Client: Which surface does this minibinder cover? Its target is a phage protein from Eubacterium, possibly a single domain of it.

The target sequence is MAEQKIHDINKVKVDGVEVSISKARLEDIETIEAMSDMQAGDALAIIPLFRKLFGDDYTRIKTELKGDNETLSIEKMSEWFGAVLEELGAKN

The 88-residue starting binder is NDDDDDDDSLAIIIILLIALLIRFQIKRYHRRRAESEDEEEVEVEKRKLSKFVRRMLALALKIAAENPSPKVAQATAQVTRIAKLVLN

The two are predicted to dock like this:
């Protein structure tokens, strides 16, 4: 009778960019280490956090978010990631 | 540590990610405010930050409602405390 709300692999698409975030990636010790570093005040730890969460998709995601622009800001990538979390949590 | 950690752990991790993302955006906003000479740009960025924080808080509250537990509630309280730094 109970249904899982969070699948083993979660596919979402935000701003035309698709991402797959697996439960294994979220629970990976290196992901948790990056989160702990950010909580301790190291804001640059968001970079290894993204690398661990997105895995092999990281370079593709950066390229697609950048599009035709000269640069991709960390603010844009962080806001996109927030929308990704929103899509993951909004699906019932 | 040895009970319902699997399901609660995932919810807790996502809520902590939300908290960290809010903290990250707050830190970047304050740095840009301190370095900026354009008061209109700073005000636009503050409104964007407030909107982002409201959306992330709503997400954390939704996850907490779907995963009621003391540890999830504790993580959610952290998000709420951080959000109040921006929304008040």
């Amino acid at each position: 009778m109970a249904e899982q709300k969070i699948h083993d692999i979660n596919k979402v698409k935000v701003d035309g960019v698709e991402v797959s975030i697996s439960k294994a990636r979220l629970e990976d010790i290196e992901t948790i280490e990056a989160m702990s570093d950010m909580q301790a005040g190291d804001a640059l730890a968001i970079i290894p956090l993204f690398r661990k969460l997105f895995g092999d998709d990281y370079t593709r995601i950066k390229t697609e978010l950048k599009g035709d622009n000269e640069t991709l800001s960390i603010e844009k990538m962080s806001e996109w990631f927030g929308a990704v979390l929103e899509e993951l949590g909004a699906k019932n | 540590n040895d009970d319902d950690d699997d399901d609660d752990s995932l919810a807790i991790i996502i809520i902590l990610l939300i908290a960290l993302l809010i903290r990250f955006q707050i830190k970047r906003y304050h740095r840009r405010r301190a370095e900026s000479e354009d008061e209109e740009e700073v005000e636009v960025e503050k409104r964007k930050l407030s909107k982002f924080v409201r959306r992330m808080l709503a997400l954390a509250l939704k996850i907490a409602a779907e995963n009621p537990s003391p540890k999830v509630a504790q993580a959610t309280a952290q998000v709420t405390r951080i959000a109040k730094l921006v929304l008040n």

Consultant: It covers a largely helical surface where hydrophobic side chains lie alongside several glutamates, using its own first two helices. Every structure and binding effect discussed here is a computed prediction rather than a measurement. Mutations are all in the binder, and each mutant is compared with the parent, meaning the best design so far.

Client: Leu21, in helix 1, rests against the target's Ser78 and Phe81. How does p.Leu21Ala change affinity?

Consultant: It probably lowers it greatly, so the parent stays. No reliable binding arrangement emerges. Alanine is presumably too short to fill the space beside the target's Phe81.

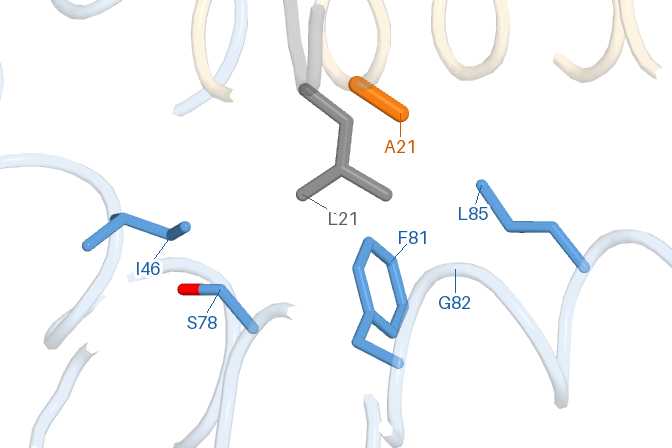
The p.Leu21Ala site, with the old side chain gray, the new one orange, and target residues including Ser78 and Phe81 blue. The close-ups each come from a single predicted structure, whose polar contacts are dashed; the discussion ignores those that don't recur across predictions.

Client: Binder Arg28 and Arg55 form salt bridges with target Glu75 and Glu86 respectively, while Arg32 has no stable partner. Characterise the effect of p.Arg28Lys, p.Arg32Ala and p.Arg55Gln together.

Consultant: Very unfavourable: predicted binding suffers badly, and the binder cannot be placed with confidence. Removing positive charge near those glutamates may be responsible, but no single mutation can be blamed.

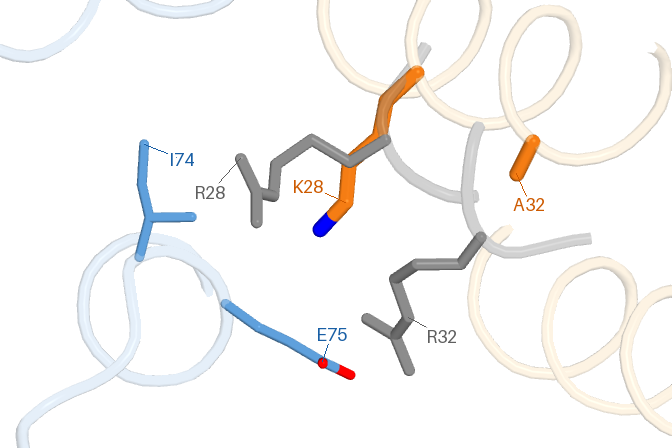
The p.Arg28Lys and p.Arg32Ala sites with target Ile74 and Glu75.

Client: Binder Phe24 sits against target Ala43, Ile46, Ile74 and Ser78, and Met56 against target Gly82 and Glu86. Arg23 and Glu66 just graze target Gln39 and Asn92. What is expected of p.Arg23Gln, p.Phe24Leu, p.Met56Gln and p.Glu66Asp combined?

Consultant: Decline. Leu24 only brushes target Ile46 and Ser78, Gln56 hydrogen-bonds to target Glu86 and the Gly82 backbone, and both grazing contacts disappear. Reduced hydrophobic packing is a plausible cause, though the mutations' effects cannot be separated.

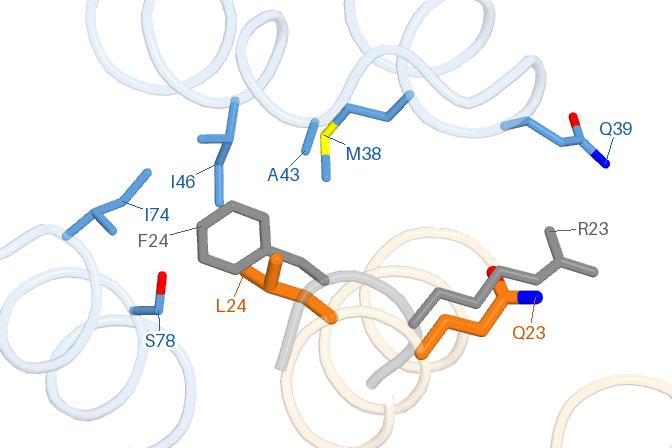
The p.Phe24Leu and p.Arg23Gln sites with target Gln39, Ala43, Ile46, Ile74 and Ser78.

Client: Binder Leu10 touches target Lys23 and Leu26, while Arg55 and Met56 both meet target Glu86. True or false: p.Leu10Pro, p.Arg55Phe and p.Met56Phe would boost affinity.

Consultant: False; predicted affinity falls sharply, with no dependable pose. Proline may disrupt helix 1, and Phe55 cannot form a salt bridge, but either explanation is an inference.

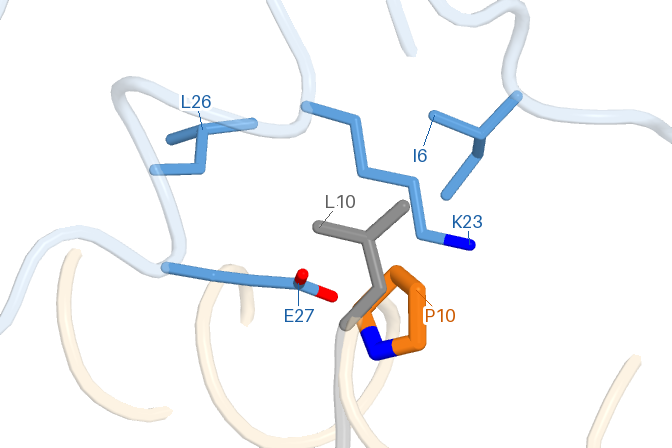
The p.Leu10Pro site, with the mutant laid onto the parent's pose, beside target Lys23, Leu26 and Glu27.

Client: Binder Leu20 lies against target Met35, Met38 and Gln39. Arg23 grazes that glutamine, Arg28 pairs with target Glu75, and Arg32 is free. How do p.Leu20Glu, p.Arg23Gln, p.Arg28Gln and p.Arg32Phe change affinity?

Consultant: They probably leave it about unchanged, and are not kept. Glu20 retains leucine's neighbours and adds a hydrogen bond to the target's Gln39 backbone. Gln28 still touches target Glu75, without the salt bridge. Gains and losses may cancel.

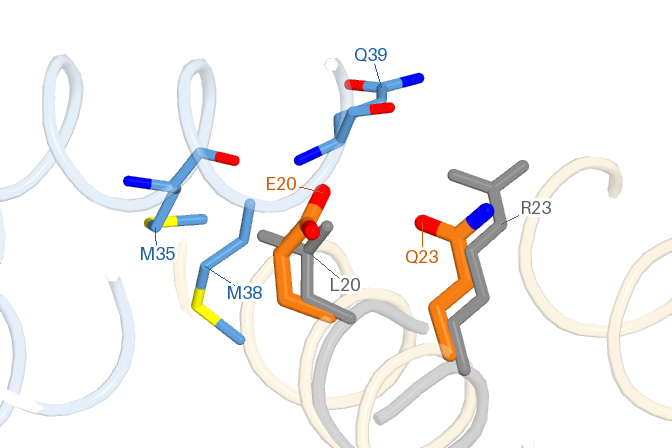
The p.Leu20Glu and p.Arg23Gln sites with target Met35, Met38 and Gln39.

Client: Characterise p.Phe24Ile alone, which replaces the ring lying among target Ala43, Ile46, Ile74 and Ser78.

Consultant: Unfavourable: modelled binding suffers. The pose is too uncertain to show new contacts. Isoleucine branches close to the backbone, which may suit this helical position poorly.

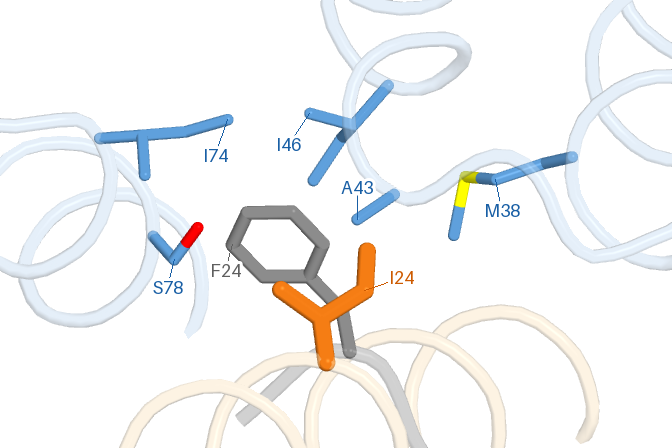
The p.Phe24Ile site with target Ala43, Ile46, Ile74 and Ser78.

Client: Binder Gln25 skims target Glu75, Ser78 and Glu79, Arg28 has its bridge to Glu75, and Arg32 remains unpartnered. What is the prediction for p.Gln25Asn, p.Arg28Gln and p.Arg32Glu?

Consultant: Decline, and a steep one. No convincing complex forms. Since Gln28 is tolerated in another combination, suspicion falls on the shorter Asn25 or on Glu32 bringing negative charge toward an acidic patch.

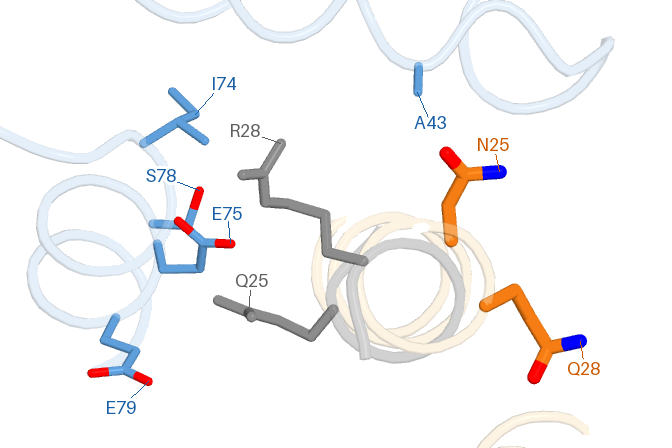
The p.Gln25Asn and p.Arg28Gln sites, with the mutant laid onto the parent's pose, beside target Glu75, Ser78 and Glu79.

Client: Binder Ile18 makes only glancing contact with target Leu85. True or false: p.Ile18Ala would boost affinity.

Consultant: True, predicted affinity rises greatly, and this mutant becomes the parent. Ala18 still only grazes that leucine, but binder Gln25 gains a hydrogen bond to target Ser78, and binder Phe52 settles against target Glu79. A smaller side chain may let the helices seat better.

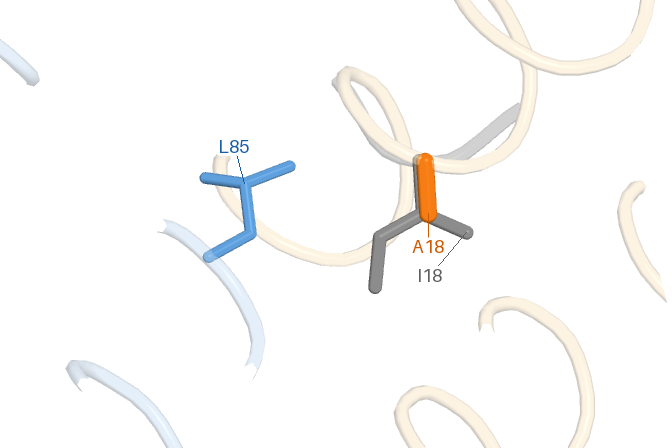
The p.Ile18Ala site with target Leu85.

Client: Binder Asp7 has no lasting contact with the target. How does p.Asp7Lys change affinity?

Consultant: It probably leaves it unchanged, so the parent stands. Lysine finds no partner either, which may be why reversing the charge matters little.

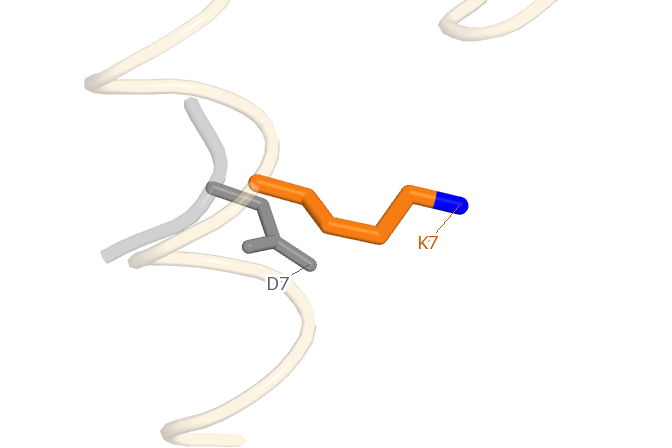
The p.Asp7Lys site, with no target residue near enough to draw.

Client: Phe52, in the binder's helix 2, leans on target Glu79 and Gly82. Characterise p.Phe52Tyr.

Consultant: Strongly unfavourable for predicted binding. Tyr52 keeps the Glu79 contact and hydrogen-bonds to the target's Ser78 backbone, but leaves Gly82, while binder Glu45 comes close to target Glu75. Accommodating the hydroxyl may shift the binder and bring those like charges together.

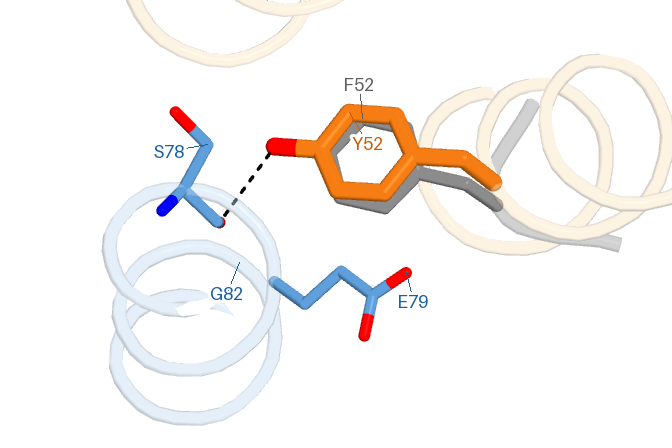
The p.Phe52Tyr site with target Ser78, Glu79 and Gly82.

Client: Binder Ser9 brushes target Glu27, while Lys48 and Ala73 make no regular contact. What is predicted for p.Ser9Arg, p.Lys48Arg and p.Ala73Leu?

Consultant: Improvement, and all three enter the parent. Arg48 forms a salt bridge with target Glu79, Arg9 still only brushes Glu27, and Leu73 in helix 3 stays off the target. The new bridge is the likeliest contributor, though no mutant isolates it.

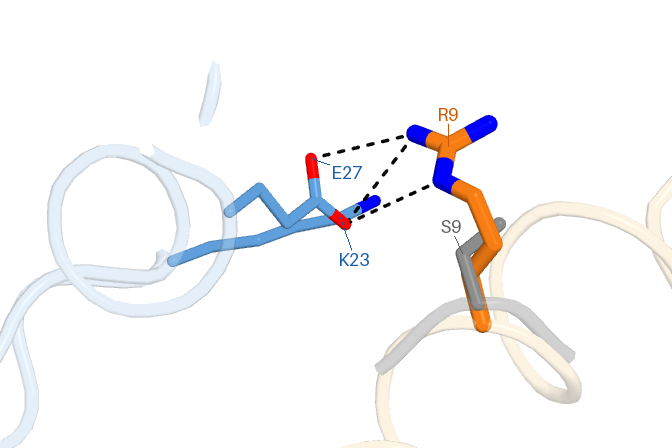
The p.Ser9Arg site with target Lys23 and Glu27.

Client: Now binder Ala18 grazes target Leu85, Leu21 touches target Phe81, Phe24 occupies the patch around target Ile46, and Arg32 bridges to target Glu75. True or false: p.Ala18Trp, p.Leu21Phe, p.Phe24Trp and p.Arg32Asp would boost affinity.

Consultant: False; expected affinity drops a long way. The rings reach more of the target, and the tryptophans hydrogen-bond to its backbone at Leu85 and Ala43. However, Asp32 loses the salt bridge, and binder Ile13, Leu17 and Gln25 each give up an interaction. Added bulk may prop the helix away, or the charge reversal may be costly.

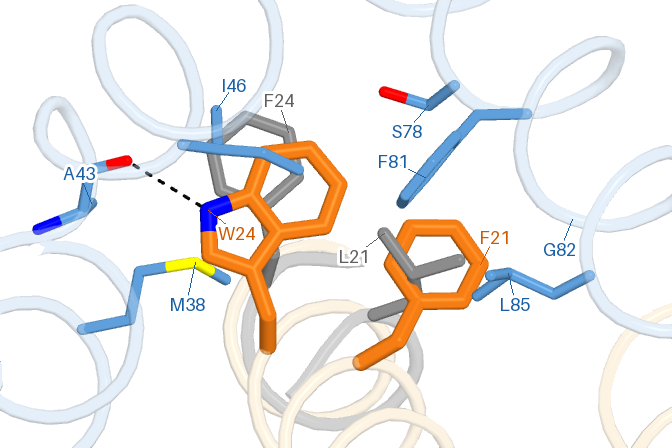
The p.Phe24Trp and p.Leu21Phe sites with target Met38, Ala43, Ile46, Phe81 and Leu85.

Client: Binder Met56 lies over target Gly82 and Glu86. How does p.Met56Arg change affinity?

Consultant: It probably lowers it a great deal. Arg56 keeps both neighbours and even forms a salt bridge with the glutamate, but binder Phe24 loses target Ser78, and Gln25 loses its hydrogen bond to the target's Glu75 backbone. A large charged group may fit poorly over the glycine and disturb helix 1.

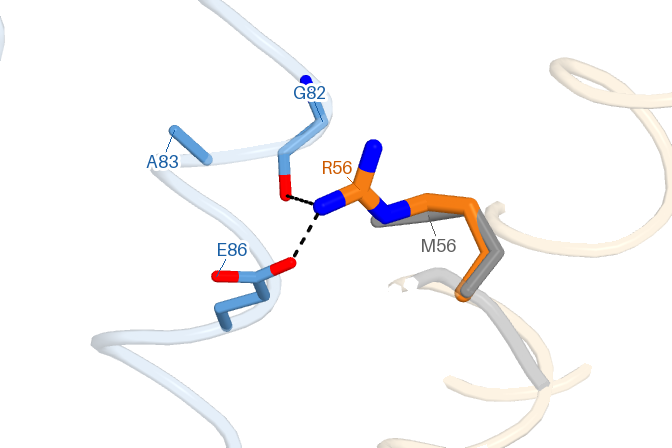
The p.Met56Arg site with target Gly82, Ala83 and Glu86.

Client: Binder Ser50 has no consistent target partner. Characterise p.Ser50Thr.

Consultant: Neutral: computed binding is essentially unaltered, and the mutation is not kept. Threonine likewise stays out of the interface.

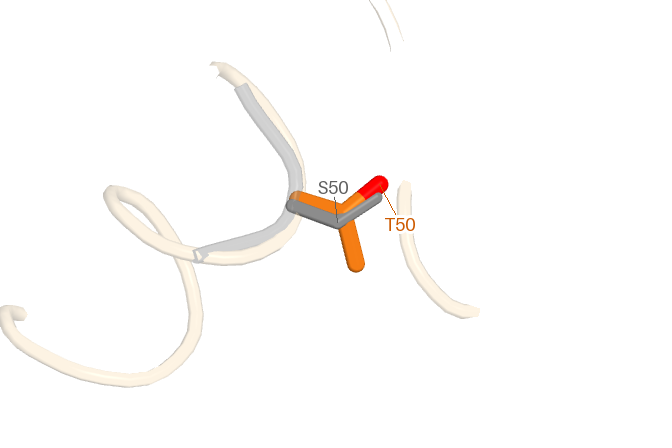
The p.Ser50Thr site, with no target residue close enough to show.

Client: Binder Leu16 skims target Met35, and Gln25 hydrogen-bonds to target Ser78 and the Glu75 backbone. Arg32 pairs with that glutamate, and Leu59 covers target Leu85 and Glu86. Give a one-word prediction for p.Leu16Lys, p.Gln25Leu, p.Arg32Lys and p.Leu59Phe.

Consultant: Decline. Lys32 keeps the bridge and Phe59 extends to target Gly89, but Leu25 touches its neighbours without hydrogen bonds, and packing shifts along helix 1. The lost bonds may matter, though the cause is not isolated.

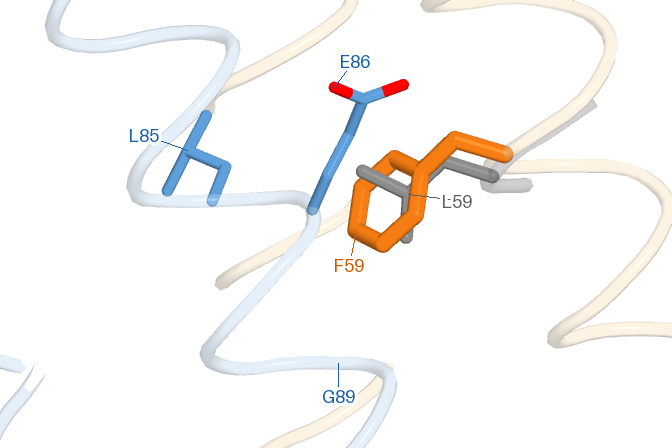
The p.Leu59Phe site with target Leu85, Glu86 and Gly89.

Client: Binder Arg28 lies along target Glu75 and forms a salt bridge with it. True or false: p.Arg28Leu would boost affinity.

Consultant: False; modelled affinity goes far down. Leu28 touches the glutamate without pairing with its charge, and binder Ile13 loses target Met35. Since glutamine is tolerated here in one combination, the position may need polarity more than strictly a charge.

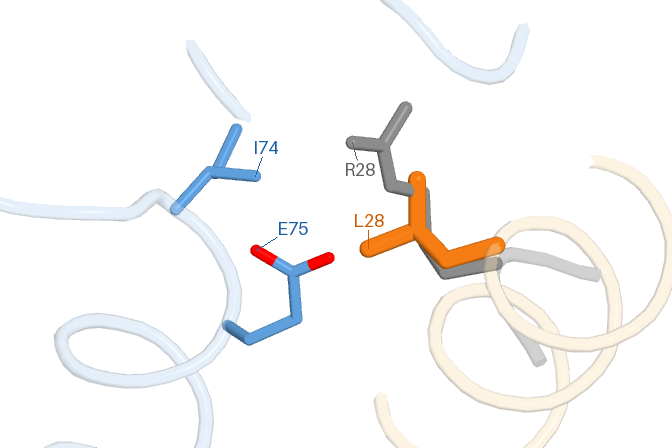
The p.Arg28Leu site with target Ile74 and Glu75.

Client: Binder Gln25 has those hydrogen bonds to target Ser78 and Glu75. How does p.Gln25Lys change affinity?

Consultant: It probably stays about level, and the parent is retained. Lys25 keeps the serine bond and trades the other for a salt bridge with target Glu79. Contacts elsewhere come and go, apparently in balance.

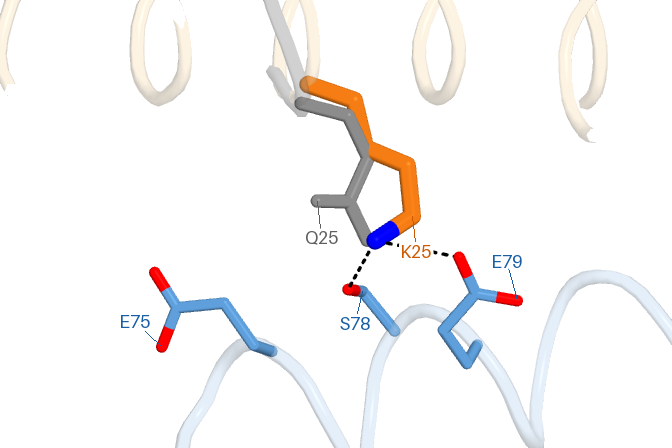
The p.Gln25Lys site with target Glu75, Ser78 and Glu79.

Client: Binder Asp7 and Ala11 lack stable contacts, Phe24 meets target Ala43, Ile46, Ile74 and Ser78, and binder Gln78 grazes target Gln39. Characterise p.Asp7Lys, p.Ala11Leu, p.Phe24Leu and p.Gln78Asp together.

Consultant: Favourable: predicted binding improves, and all four are carried forward. Leu11 rests on target Asn92, which Lys7 brushes, and binder Ile14 gains target Leu85 and Leu88. Leu24 keeps the ring's partners except the serine, while Asp78 makes no lasting contact. Extra packing early in helix 1 may explain the gain. Leu24 also appears in a mutant predicted to bind worse, so it cannot take the credit by itself.

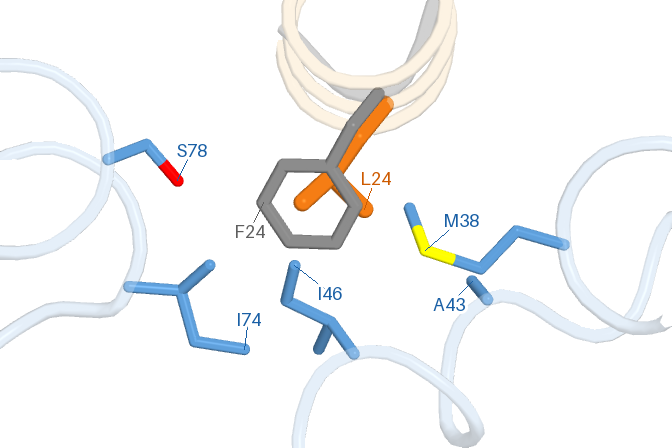
The p.Phe24Leu site with target Ala43, Ile46, Ile74 and Ser78.

Client: Which design is best overall?

Consultant: That mutant, which has a confidently modelled interface and is predicted to bind far better than the start. It carries p.Asp7Lys, p.Ser9Arg, p.Ala11Leu, p.Ile18Ala, p.Phe24Leu, p.Lys48Arg, p.Ala73Leu and p.Gln78Asp.

Its sequence is NDDDDDKDRLLIIIILLAALLIRLQIKRYHRRRAESEDEEEVEVEKRRLSKFVRRMLALALKIAAENPSPKVLQATADVTRIAKLVLN

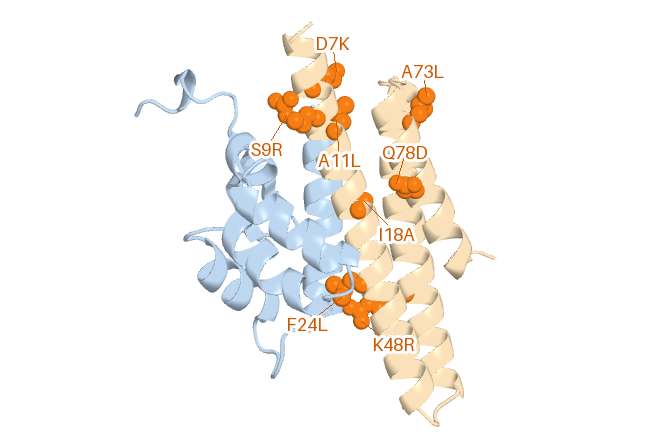
The whole final complex, with the target pale blue, the binder pale orange, and side chains that differ from the start as orange spheres.

Client: So what does this target want from a binder?

Consultant: The predictions favour a hydrophobic stripe along helix 1. Binder Leu10, Ile13, Ile14, Leu17, Leu20, Leu21 and Leu24 cover target Leu26, Met35, Ile46, Phe81, Leu85 and their neighbours. Size matters position by position: 21 prefers leucine to alanine, whereas 18 prefers alanine to isoleucine. Position 24 takes phenylalanine or, in some combinations, leucine.

Beside that stripe, they favour positive or polar side chains facing the target's glutamates: binder Arg28 and Arg32 at Glu75, Arg48 at Glu79, Arg55 at Glu86 and Arg9 at Glu27. Binder position 25 accepts glutamine or lysine. On helix 2, Phe52, Met56 and Leu59 supply packing along the target helix that runs from Ser78 to Glu86.

They argue against isoleucine at binder position 24, leucine at 28, tyrosine at 52 and arginine at 56. Less certainly, since these come in combinations, they disfavour proline in helix 1, several added bulky rings, and an acidic residue at 32. An extra hydrogen bond or salt bridge does not ensure better predicted binding when the surrounding fit is disturbed.